Designing a nanobody against an Rha family transcriptional regulator

The target is an Rha family transcriptional regulator from Pseudomonadota: MTPLKKAIFVFGREHIAQAAGVSSPSLVSHWVRRGVPPKHCKAIEKATDGLVTAHDLRPDIFPTPDNLPTEVNQ

The starting nanobody, with residues numbered sequentially along each chain: QVQLVESGGGLVQAGGSLRLSCAASGRGIRVLNMGWFRQAPGKERDIVAAIYWDSGSAYYADSVKGRFTISRDNAKNTVYLQMNSLKPEDTAVYYCNAVVVYEGSPRTRLSWGQGTQVTVSS

All structures here are computed rather than measured, so read every effect on binding as a prediction.

1. Is the nanobody a worse binder after the replacements Thr108Val and Leu110Phe? No, it is predicted to bind about the same, so the starting design remains the parent. In CDR3, Thr108 hydrogen-bonds to the target's His15 and Gln18, whereas valine makes only nonpolar contact with Phe11 and His15. Phe110 keeps leucine's contact with target Phe11, trades Thr48 for Val10 and Leu51, and adds a backbone hydrogen bond to Asp49. The binder settles differently, and the gains may offset the losses.

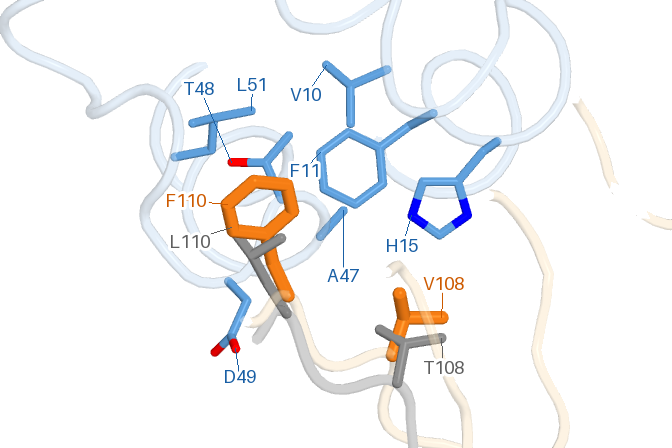
Thr108Val and Leu110Phe near target Val10, Phe11, His15 and Leu51, with the old binder overlaid on the new pose, old side chains gray, new ones orange and target residues blue. Here and below, any dashes link polar atoms that lie close in one sampled model; the description keeps to bonds found in a majority of the models.

2. Do Tyr52Phe and Leu110Phe make the binder stick better? No, they make predicted binding worse. In CDR2, Phe52 rests against the target's Ile8 and Phe9, which tyrosine only grazed. This time Phe110 holds only target Phe11, and framework Trp112 loses target Leu51. Other contacts form, so the cause is unclear.

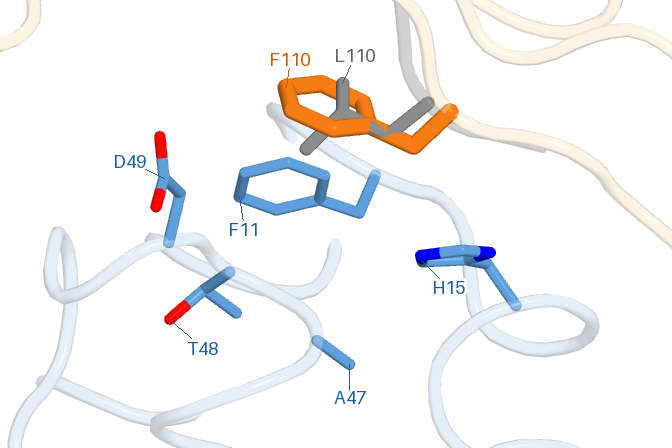
Leu110Phe beside target Phe11, His15, Thr48 and Asp49.

3. Asn33Asp with Ser57Gln: good idea or bad idea for binding? Bad idea; predicted binding drops sharply, and no reliable complex emerges. In the parent, CDR1's Asn33 hydrogen-bonds to the backbone of target Phe9, while CDR2's Ser57 only brushes that residue. Aspartate lacks asparagine's amide donor and would put a charge near backbone carbonyls. That is a plausible cause, though the longer Gln57 may contribute.

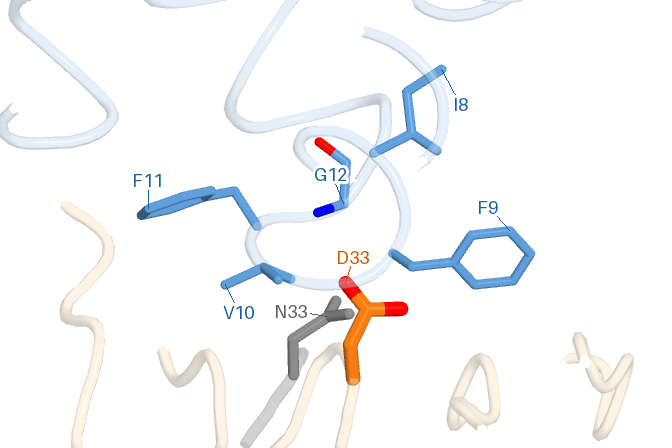
Asn33Asp beside target Phe9, Val10 and Phe11.

4. Do Asn33Tyr and Ala58Leu weaken the interaction? Yes, the predicted interaction is far weaker, again without a dependable binding mode. Tyrosine is probably too long to reproduce Asn33's hydrogen bond to the target backbone. CDR2's Ala58 had only a glancing contact with target Phe9, but leucine's share of the loss cannot be separated out.

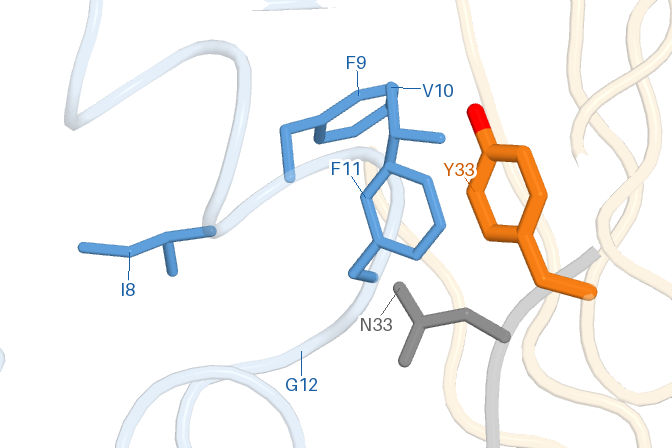
Asn33Tyr beside target Phe9, Val10 and Phe11.

5. Is the binder worse than the parent after Tyr52Thr and Tyr102Phe? No, it is predicted to bind better, and this mutant becomes the parent. Tyr52 skimmed the target's Ile8, Phe9, Gly12 and Arg13, while the compact threonine sits firmly against Phe9. Position 102 in CDR3 makes no lasting target contact with either ring. A closer fit at 52 is the likelier explanation, although neither replacement is tested alone.

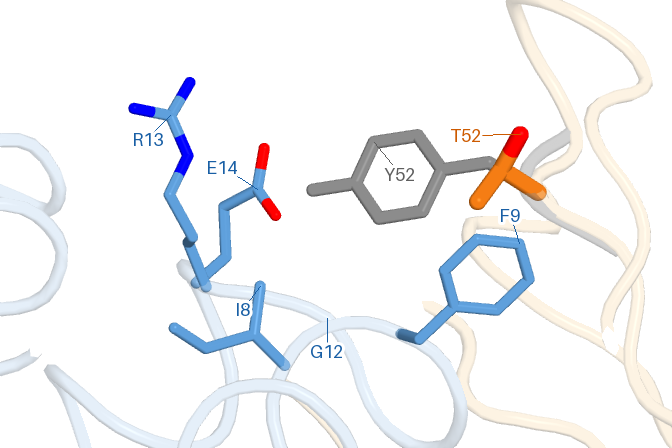
Tyr52Thr beside target Ile8, Phe9, Gly12 and Arg13.

6. Do Ser57Ala and Thr108Leu help the binder hold on? No, predicted binding gets worse. Ser57 now lies against target Phe9, and alanine loosens that contact. Leu108 keeps target His15 but gives up threonine's contact with Glu14 and its hydrogen bonds to His15 and Gln18. The binder also moves, pulling its Ile47 and Ala50 off target Val10, so the damage seems to spread beyond the replaced residues.

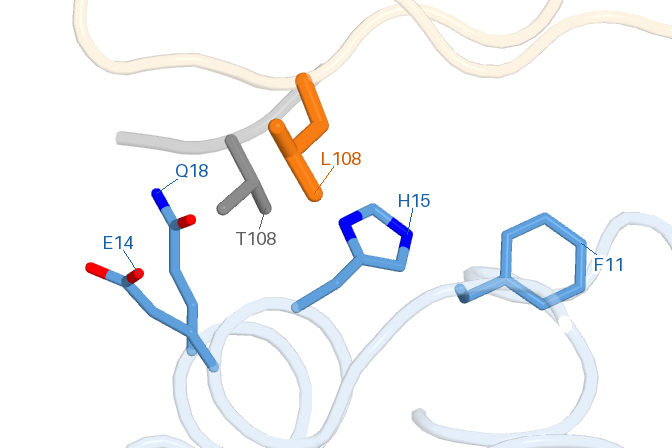
Thr108Leu beside target Phe11, Glu14, His15 and Gln18.

7. Is Arg107Lys a good or bad idea for binding? Neither, really. Predicted binding holds steady, and the parent stays. Both side chains are long and positive, and from this CDR3 position both only graze target Gln18, so there is probably little to gain or lose.

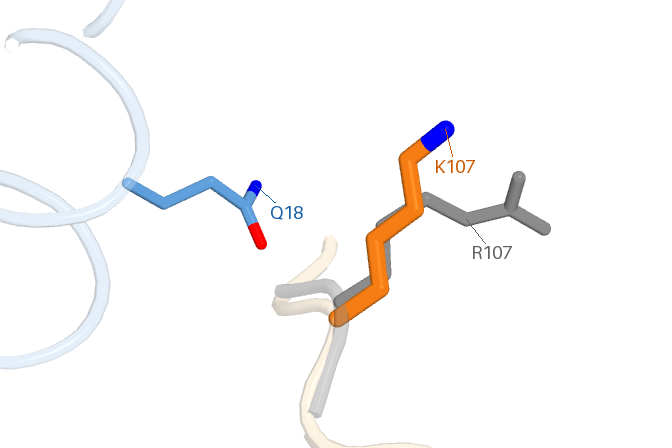
Arg107Lys near target Gln18.

8. Do Ile51Phe and Thr52Ser weaken the interaction? No, the modelled interaction is essentially unaffected, and neither replacement is kept. CDR2 position 51 makes only passing contact with target Phe9 before and after. Serine preserves threonine's contact with that ring, suggesting that the methyl group at 52 is dispensable.

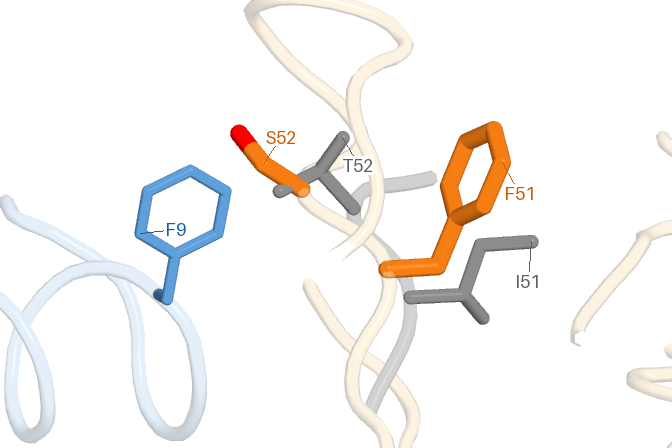
Ile51Phe and Thr52Ser near target Phe9.

9. Do Thr52Tyr and Val99Pro leave a worse binder than the parent? Yes, it is predicted to bind worse. The restored tyrosine trades target Phe9 for contact with Gly12 and a hydrogen bond to Ile8's backbone. In CDR3, Val99 touched target Phe11 and His15, while proline touches Val10 and Phe11. The binder repositions, and its Asn33 switches from the backbone of target Phe9 to that of Val10. Either tyrosine's bulk or proline's rigidity could be responsible.

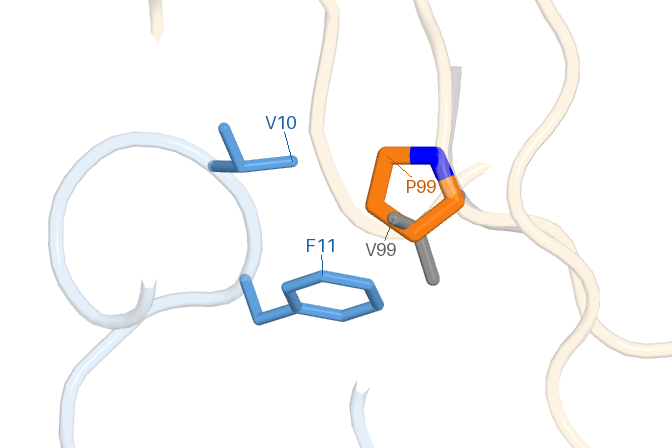
Val99Pro beside target Val10 and Phe11, with the old binder overlaid on the new pose.

10. Does Thr108Tyr make the binder stick better? No, it makes predicted binding far worse. Tyrosine lies against the target's Glu14, His15 and Gln18 and keeps the backbone hydrogen bond to Gln18, but threonine's side-chain hydrogen bonds disappear. Valine lacked those too and was tolerated alongside Phe110, so size may matter as well as polarity at this helix face.

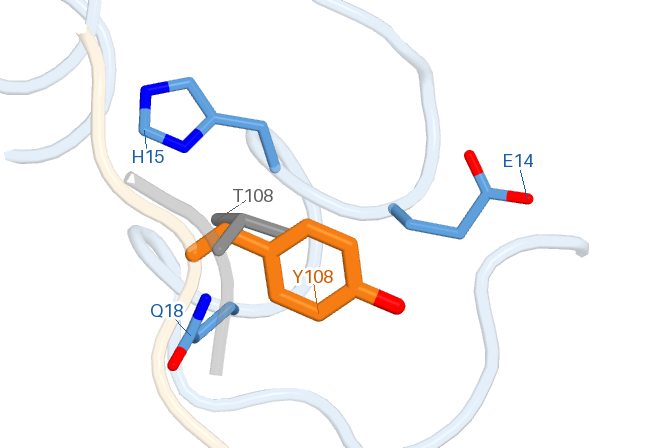
Thr108Tyr beside target Glu14, His15 and Gln18.

11. Asn97Arg: good idea or bad idea? Good idea; predicted affinity rises, and this mutant is the new parent. At the base of CDR3, asparagine scarcely reaches the target's Val10 and Phe11. Arginine, longer and rich in donors, hydrogen-bonds to Val10's backbone, which probably explains the gain. Contacts rearrange around it: the binder's Ile47 gains target Leu51 and its Tyr59 gains Lys6 and Val10, while its Phe37 and Thr52 lose their hold.

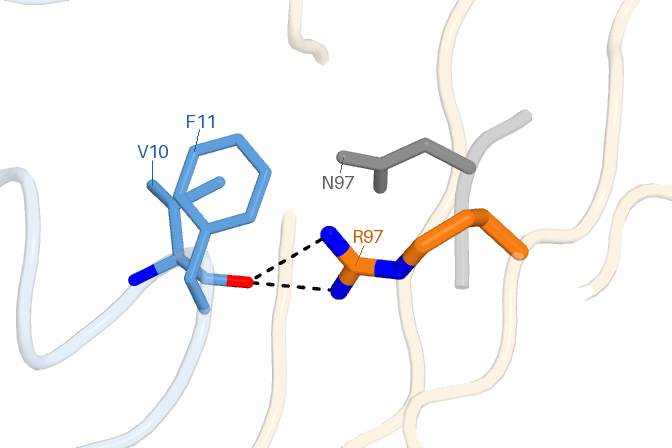
Asn97Arg beside target Val10 and Phe11.

12. Do Arg97Ile and Arg107Tyr weaken the interaction? Yes, the predicted interaction weakens. Isoleucine has no side-chain donor for the backbone of target Val10 and hardly meets Val10 or Phe11. Tyr107 makes closer contact with target Gln18 than arginine did, and framework Phe37 regains Val10 and Leu51, but these gains apparently cannot make up for the loss.

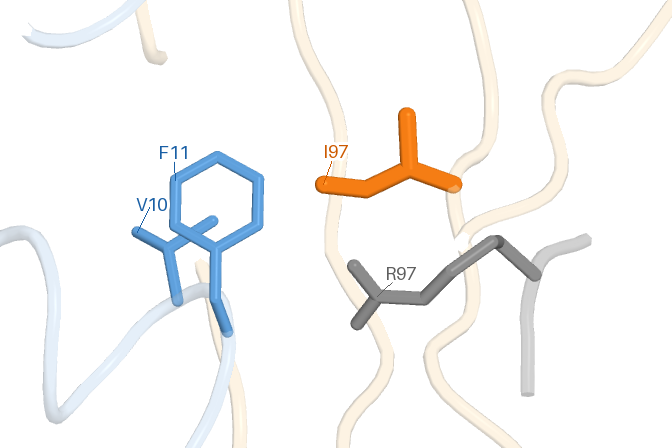
Arg97Ile near target Val10 and Phe11.

13. Is the binder worse after Leu32Phe? Yes, it is expected to bind worse. Both residues rest against target Glu14 from CDR1, and the binder's Val99 even picks up target His15. The contacts do not explain the decline.

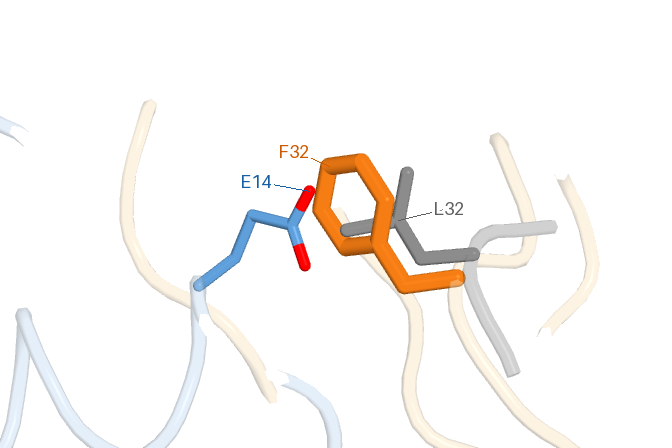
Leu32Phe beside target Glu14.

14. Do Arg97Met and Val99Lys improve the binder's grip? No, predicted binding is far worse, with no trustworthy placement on the target. Methionine cannot supply arginine's hydrogen bond to target Val10, and lysine brings a charge to where valine met the nonpolar ring of target Phe11. Both could hurt.

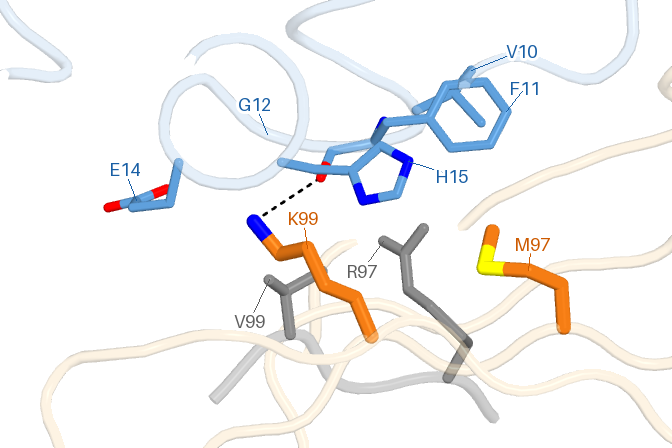
Arg97Met and Val99Lys near target Val10, Phe11, Glu14 and His15.

15. Are Leu32Gly and Arg97Asn a good or bad idea? Bad idea; predicted binding drops. Glycine has no side chain to maintain leucine's contact with target Glu14, and asparagine again falls short of the hydrogen bond to target Val10. This fits the earlier gain from Arg97 alone, though glycine may add to the cost.

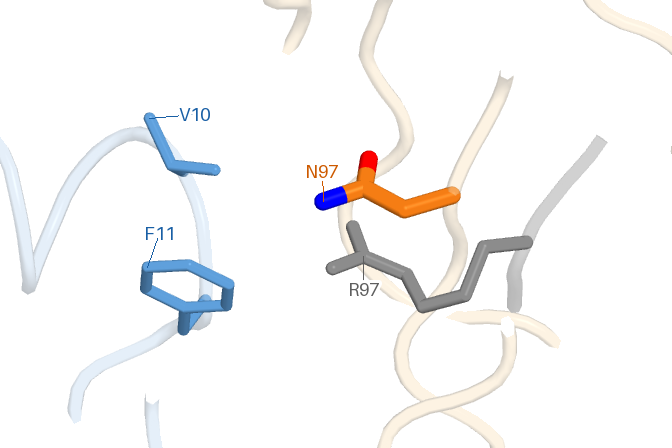
Arg97Asn near target Val10 and Phe11.

16. Do Ser55Glu and Ala58Ile weaken the interaction? No, the predicted interaction tightens, and both replacements are kept. Neither CDR2 position had a stable target contact in the parent. Glu55 now forms a salt bridge with the target's Arg13, Ile58 lightly brushes Met1 and Phe9, and the binder's Thr52 returns to Phe9. The charge pair is the most evident explanation, but the two replacements are only seen together.

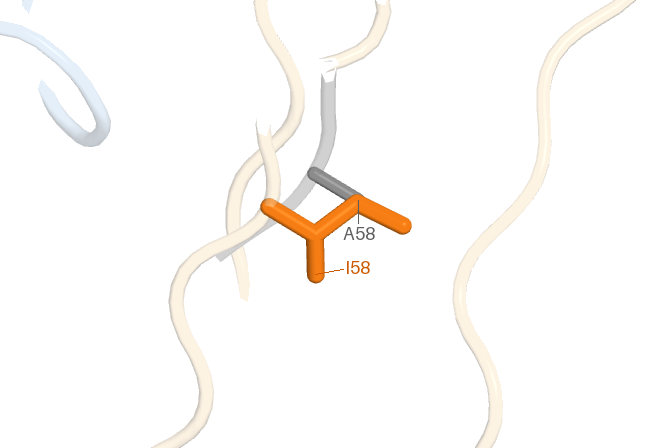
Close-up of Ala58Ile, with no target residue near enough to be drawn.

The best design carries Tyr52Thr, Ser55Glu, Ala58Ile, Asn97Arg and Tyr102Phe. It has a confidently modelled interface and is predicted to bind far better than the start.

Its sequence is: QVQLVESGGGLVQAGGSLRLSCAASGRGIRVLNMGWFRQAPGKERDIVAAITWDEGSIYYADSVKGRFTISRDNAKNTVYLQMNSLKPEDTAVYYCRAVVVFEGSPRTRLSWGQGTQVTVSS

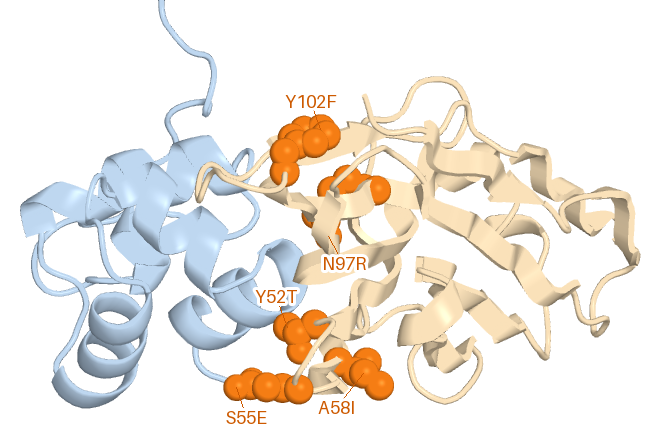
The whole final complex, with the target pale blue, the binder pale orange and side chains that differ from the start as orange spheres.

So what does this target want? The predictions favor hydrogen-bond donors that can reach its backbone: the binder's Asn33 for target Phe9 and Arg97 for target Val10. They also favor covering the neighboring nonpolar side chains. The binder's Ile47, Ala50 and Tyr59 meet target Val10, its Val99 and Leu110 meet Phe11 and His15, and small residues at 52 and 57, threonine or serine, fit against Phe9.

Along the target's polar helix face, the predictions favor the binder's Leu32 against Glu14 and a compact residue at 108, where threonine hydrogen-bonds to His15 and Gln18. An acidic residue at 55 facing target Arg13 looks useful, though it is never tested alone.

The clearest things to avoid are phenylalanine at binder position 32, tyrosine at 108 and giving up Arg97. Replacing Asn33, or putting proline or lysine at 99, also goes with weaker predicted binding, although each of those mutants carries a second change.